# Side-chain replacements in a minibinder against a PadR-family regulator

The target was an Actinomyces protein containing the N-terminal domain of a PadR transcription regulator. Its site combined a helical surface, strands bearing aromatic and arginine side chains, and a loop rich in proline and serine.

Target sequence: MTGPARASKTTAAGTAEPQLRKGALELAVLALVERAEPDGIYGGALIEELAAFPALAAPQGTVYPLLSRLRAVGVVETTWQESPSGPPRRYYLLTQAGRERLAAQRRVWLALSRDMTALLGGTTRPDRPARSTRSAQPGHPTRSPQATTRTTKEKTREHR

The binder was a helical miniprotein of 91 residues.

Starting sequence: QSLRYYIYKFLPTEEERRRFFAAFNKKLKEFGLKNLDEFGRLYQAAKEAEQSGDEEAIATLSEEEQEALEYLLNFMEQQWKEAKRRRAAAA

The predicted pose of the binder on its target:
């Protein structure tokens, strides 16, 4: 953490962007640590890996406090390992609790991502062509069955 | 092994070390560290605290110190990777 509370120093728009990334960043960090098994990954390498994903890129002043919190709650653990290119480094590994947390967060993220993409204009409803250029196609596009069946489908998911 | 040992191991010439210390001392100042010896004590303290498992010892390291540790170790690694590339290009 390189400075005082970052949110207090940014404009409202800048604060909103970091806050939107905050939930995704923990998931990304856990996923990258999992990907580095069994050897683990040191913090500098993790920051470089995050940089390959521009929306997830984060400075060390954000990533290291996150790692510290994850260690404190037992989600990650650390070990000092020899480095082929320098002195021993601190490597991060998932604990069993960390694997469970990652699995849970992955499920929630995938559901949220699908819904947010649809809500923000990613996909139109599959059985509704663009309005009126079709003059209301009650038609057989079986998407109508989807609508009624999907109500049943929605109940079926709740009954699992 | 001390950090100075690794610096001399990976930067065998005086020119490489001079270039390294010019850049490294600048980075040390950015983290409020006076010199390599002060950073070396931070590095050793962090390693010993974690190897001991003593959470109170680990807790005495500030977030700024933890950040400095990770950044500066990565910086050192990048510097001698660059020096190695320069040696390979000159051969």
């Amino acid at each position: 953490m390189t400075g005082p509370a970052r949110a207090s120093k940014t404009t409202a728009a800048g604060t909103a962007e970091p806050q939107l990334r905050k939930g995704a960043l923990e998931l990304a960090v856990l996923a990258l640590v999992e990907r580095a098994e069994p050897d683990g990954i040191y913090g500098g390498a993790l920051i470089e890996e995050l940089a390959a994903f521009p929306a997830l890129a984060a400075p060390q002043g954000t990533v290291y406090p996150l790692l510290s919190r994850l260690r404190a709650v037992g989600v990650v653990e650390t070990t000092w390992q020899e480095s082929p290119s320098g002195p021993p480094r601190r490597y991060y590994l998932l604990t069993q609790a960390g694997r469970e947390r990652l699995a849970a967060q992955r499920r929630v993220w995938l559901a949220l991502s699908r819904d947010m993409t649809a809500l923000l204009g990613g996909t139109t409803r599959p059985d509704r062509p663009a309005r009126s250029t079709r003059s209301a196609q009650p038609g057989h596009p079986t998407r109508s069955p989807q609508a009624t069946t999907r109500t049943t489908k929605e109940k079926t998911r709740e009954h699992r | 092994q001390s950090l100075r040992y690794y610096i001399y191991k990976f930067l065998p010439t005086e020119e490489e070390r001079r270039r390294f210390f010019a850049a490294f001392n600048k980075k040390l100042k950015e983290f409020g560290l006076k010199n390599l010896d002060e950073f070396g004590r931070l590095y050793q303290a962090a390693k010993e605290a974690e190897q001991s498992g003593d959470e109170e010892a680990i807790a005495t390291l500030s977030e700024e110190e933890q950040e400095a540790l990770e950044y500066l170790l990565n910086f050192m690694e990048q510097q001698w990777k660059e020096a190695k590339r320069r040696r390979a290009a000159a051969a």

All structures and outcomes here came from computational prediction, and no binding was measured. Each round made replacements in the incumbent, the best design up to that point, and was judged against it.

## Round 1: Y71I

With Y71I, in the binder's fifth helix, predicted binding was far stronger. The tyrosine had rested against target Gln60, whereas isoleucine touched both Gln60 and Tyr64. Nearby, binder Asn74 gained a hydrogen bond to target Gln60. A compact, branched hydrophobe probably fitted this surface better than a long ring. The variant became the incumbent.

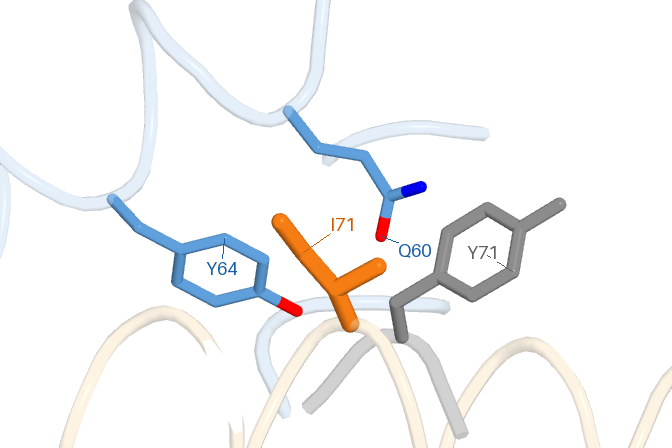
Y71I beside target Gln60 and Tyr64, with the old side chain gray, the new one orange and target residues blue. The close-ups each come from a single predicted structure, whose polar contacts are dashed; some don't hold up in repeat predictions, and the text doesn't count them.

## Round 2: L33M and I71S

L33M with I71S scored far below the incumbent and was dropped. Binder position 33, in a loop, made no lasting target contact with either side chain. Ser71 hydrogen-bonded to target Gln60 but gave up the packing against Tyr64, and binder Asn74 lost its hydrogen bonds to both. Serine was the likelier culprit, although it was not tested alone.

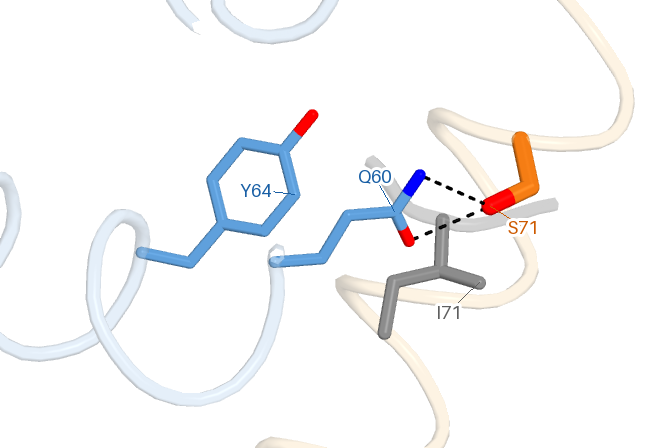
I71S with target Gln60 and Tyr64.

## Round 3: A46L and E67Q

Combining A46L and E67Q gave a better predicted binder, and both were kept. In the binder's third helix, Leu46 settled against target Trp80, which alanine had only grazed. In the fifth, Gln67 lay against target Tyr64 and Pro65, where glutamate had made only glancing contact. Either gain in packing could have accounted for the result.

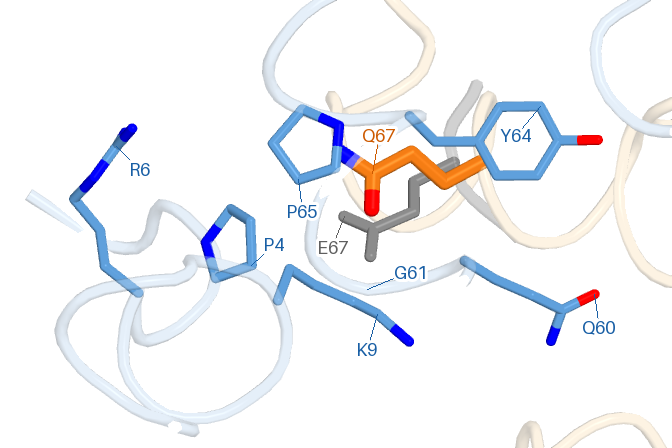
E67Q near target Gln60, Gly61, Tyr64 and Pro65.

## Round 4: E77D

E77D left predicted binding essentially unchanged, so the incumbent stood. From the binder's fifth helix, Glu77 had hydrogen-bonded to target Tyr42 and Ser85 and formed a salt bridge with Arg89. The shorter aspartate retained only the salt bridge, suggesting that charge mattered more here than reach.

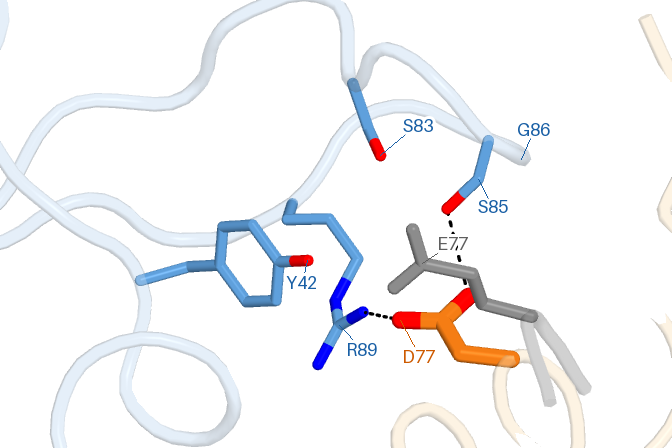
E77D with target Tyr42, Ser85 and Arg89.

## Round 5: K47M and E70L

The variant carrying K47M and E70L was predicted to bind far worse and was set aside. Binder Met47, in the third helix, preserved lysine's contact with target Trp80 and added Pro88. Binder Leu70, in the fifth, still touched target Tyr64 and Arg90, but could not make glutamate's salt bridge to Arg90 or hydrogen bond to Tyr92. Losing those polar bonds seemed the more plausible cause.

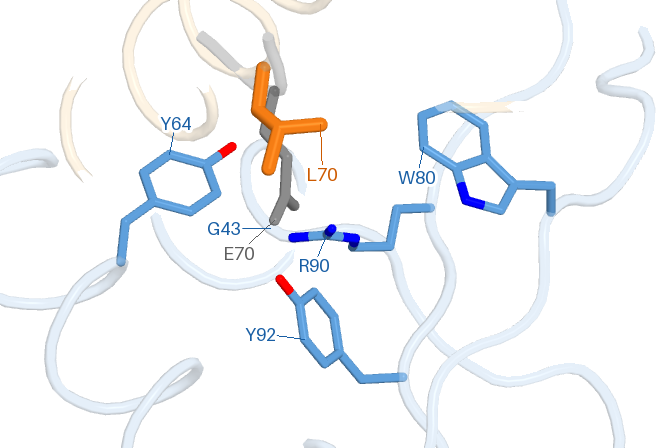
E70L among target Tyr64, Trp80, Arg90 and Tyr92.

## Round 6: Q67L

Q67L produced a poorer predicted binder, and glutamine stayed. Leucine remained against target Tyr64 but exchanged Pro65 for Gly61, while binder Glu70 lost its packing with target Arg90 and Tyr92. The branched hydrophobe may have unsettled this neighbor, one helical turn away.

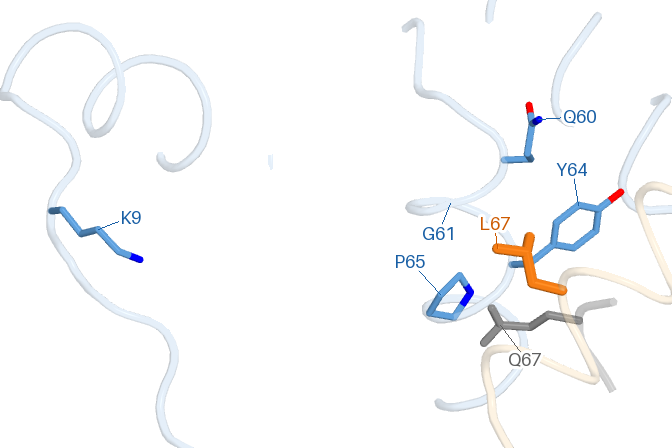
Q67L beside target Gly61, Tyr64 and Pro65.

## Round 7: E70F and I71S

Predicted binding was weaker with E70F and I71S, and neither was kept. Binder Phe70 lay against target Tyr64 and Arg90 without glutamate's polar bonds, and binder Ser71 again traded hydrophobic packing for a hydrogen bond to target Gln60. Both changes could have contributed.

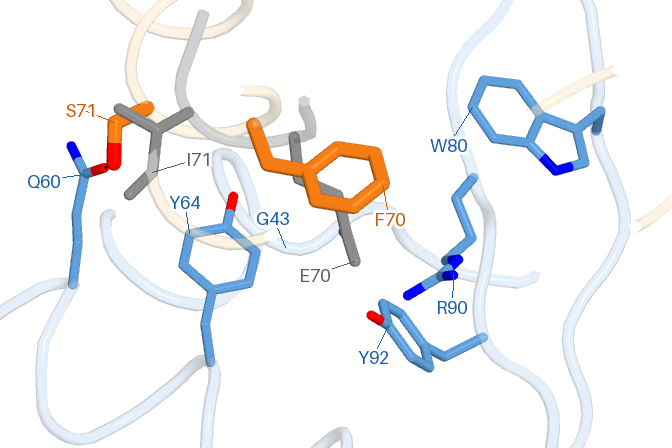
E70F and I71S with target Gln60, Tyr64, Arg90 and Tyr92.

## Round 8: E70Y

On its own, E70Y scored far below the incumbent and was discarded. It removed the carboxylate that had engaged target Arg90 and Tyr92. The binder could no longer be placed reliably on the target, so there were no tyrosine contacts to interpret.

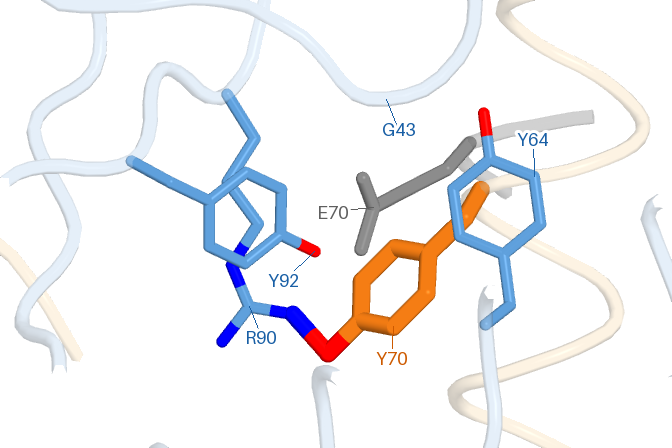
E70Y and target Tyr64, Arg90 and Tyr92.

## Round 9: I71F and W80F

The design with I71F and W80F was expected to be a weaker binder and went no further. Binder Phe71 only brushed target Gln60 and lost Tyr64, recalling the starting tyrosine's failure to engage that ring. Farther along the same helix, Phe80 kept tryptophan's contact with target Gly86 but not Pro87. This round could not separate the two effects.

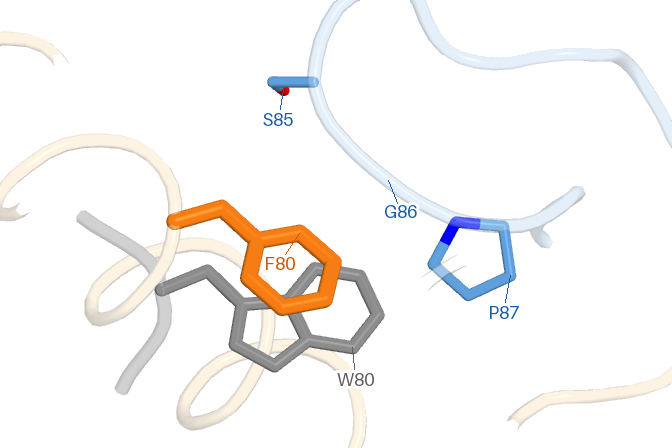
Binder W80F beside target Ser85, Gly86 and Pro87.

## Round 10: K47F

K47F scored about level with the incumbent, which retained lysine. Both side chains leaned on target Trp80. Lysine's methylene groups apparently supplied enough nonpolar surface, with no evident need for its charge.

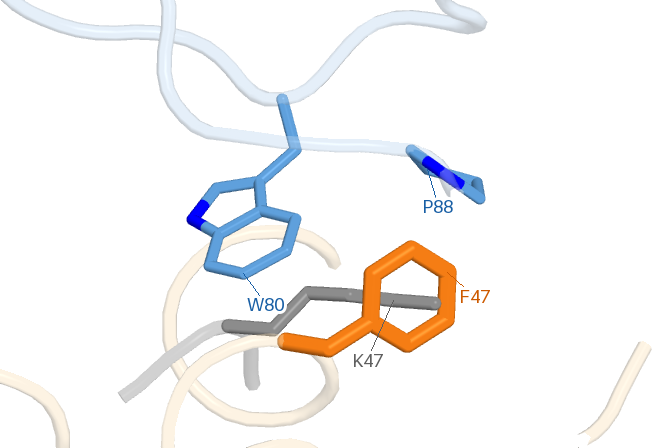
K47F with target Trp80 and Pro88.

## Round 11: Q78Y and W80F

With Q78Y and W80F together, the design was predicted to bind better and became the incumbent. In the binder's fifth helix, Gln78 had skimmed target Glu48, and Tyr78 found no stable partner. Binder Phe80 covered target Gly86 and Pro87, as tryptophan had.

These local contacts did not explain the gain. A small shift in seating may have helped, since binder Ile58 now met target Arg71 and binder Asn74 engaged target Tyr42 and Tyr64.

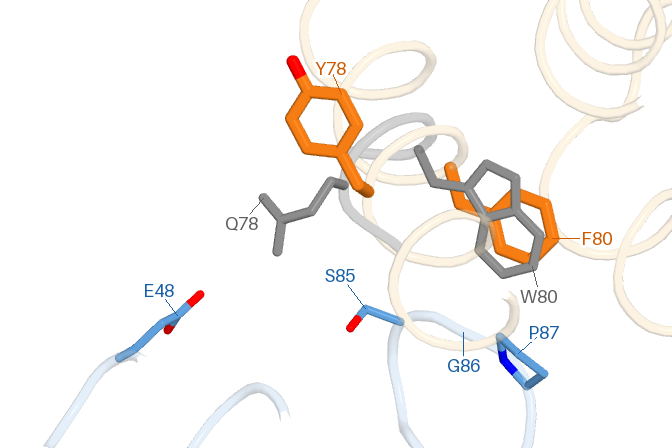
Binder W80F and Q78Y with target Glu48, Ser85, Gly86 and Pro87.

## Round 12: K47M and I71H

K47M plus I71H made a poorer predicted binder, leaving the incumbent in place. Binder Met47 lost lysine's contacts with target Trp80 and Pro88, while binder His71 touched target Tyr64 but not Gln60. Neither replacement was isolated, but once again a ring at position 71 failed to span both of isoleucine's partners.

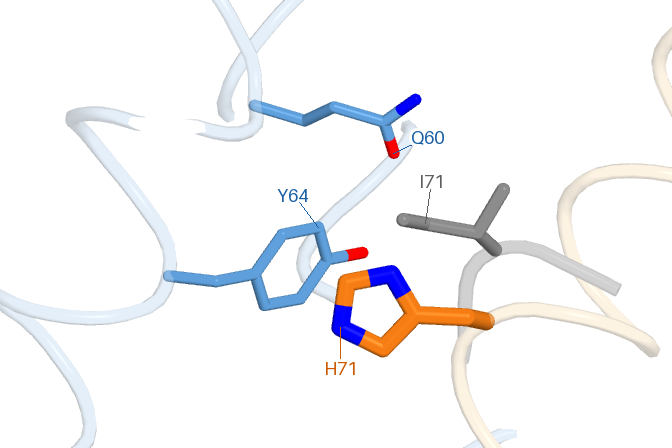
I71H next to target Gln60 and Tyr64.

## Round 13: I58Q and E70W

Predicted binding was about the same with I58Q and E70W, and the pair was not adopted. Gln58, in the binder's fourth helix, largely let go of target Arg71. Binder Trp70 lacked glutamate's polar bonds but lay against target Tyr64, Arg90 and Trp80. Its broad ring may have compensated by reaching that tryptophan, which leucine and phenylalanine had not done, though a contribution from I58Q could not be excluded.

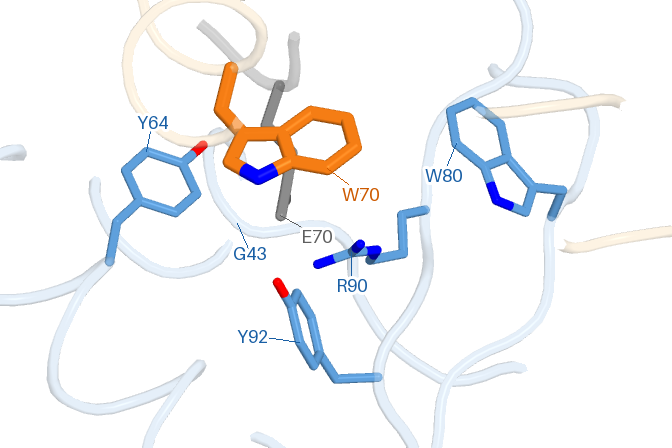
E70W among target Tyr64, Trp80, Arg90 and Tyr92.

## Round 14: S52A

S52A made no appreciable difference to predicted binding and was not kept. Neither serine nor alanine at this position in the binder's third helix had a persistent target contact.

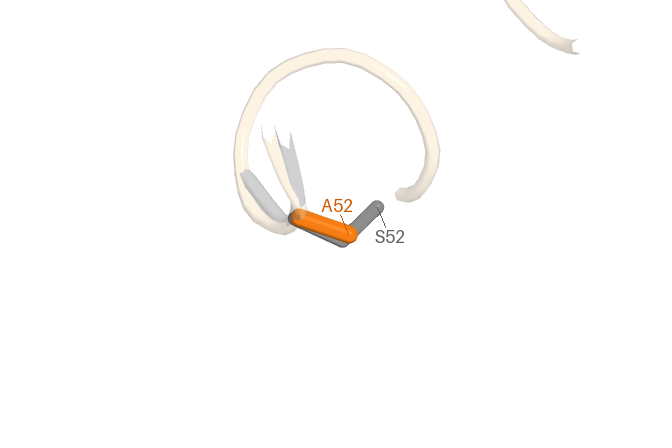
S52A, with no target residue near enough to draw.

## Round 15: Q1R and Y78Q

Q1R with Y78Q scored on a par with the incumbent, which remained. The binder's first residue had no regular target partner in either form, and its restored Gln78 scarcely reached target Glu48. Tyr78 thus appeared dispensable, pointing tentatively to W80F as the useful replacement in round 11.

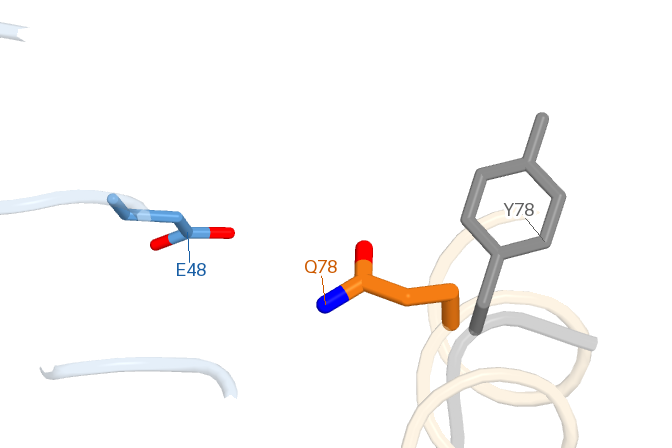
Y78Q near target Glu48.

## The design with A46L, E67Q, Y71I, Q78Y and W80F

The best design overall came from round 11. It was expected to be a far stronger binder than the start, and its interface was modelled with confidence.

Final sequence: QSLRYYIYKFLPTEEERRRFFAAFNKKLKEFGLKNLDEFGRLYQALKEAEQSGDEEAIATLSEEEQQALEILLNFMEYQFKEAKRRRAAAA

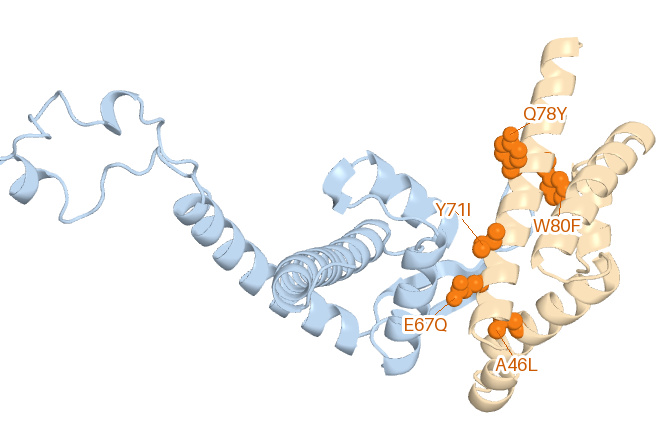
The final complex, with the target pale blue, the binder pale orange and side chains that differ from the start as orange spheres.

## What this target wants from a binder

Against the target's helical surface around Gln60 and Tyr64, the predictions favored a compact hydrophobe at binder position 71, where isoleucine gave the clearest gain. Designs with serine or a ring there fared worse. At binder position 67, glutamine was preferred to leucine.

Over the strands, the predictions favored binder Glu70 pairing with target Arg90 and Tyr92. Tyrosine was the clearest replacement to avoid, leucine and phenylalanine appeared only in losing pairs, and tryptophan seemed tolerated. Target Trp80 was covered by nonpolar surface from binder Tyr43, Leu46, Lys47 and Leu73, while binder Glu50, never varied, bridged target Arg71 and Arg90.

Around the target loop, the favored design placed an acid at binder position 77, with either length tolerated, beside target Arg89. It also laid the binder's aromatic Tyr6, Phe10 and Phe80 along target Pro84 to Pro88, although only the last of those binder positions was varied.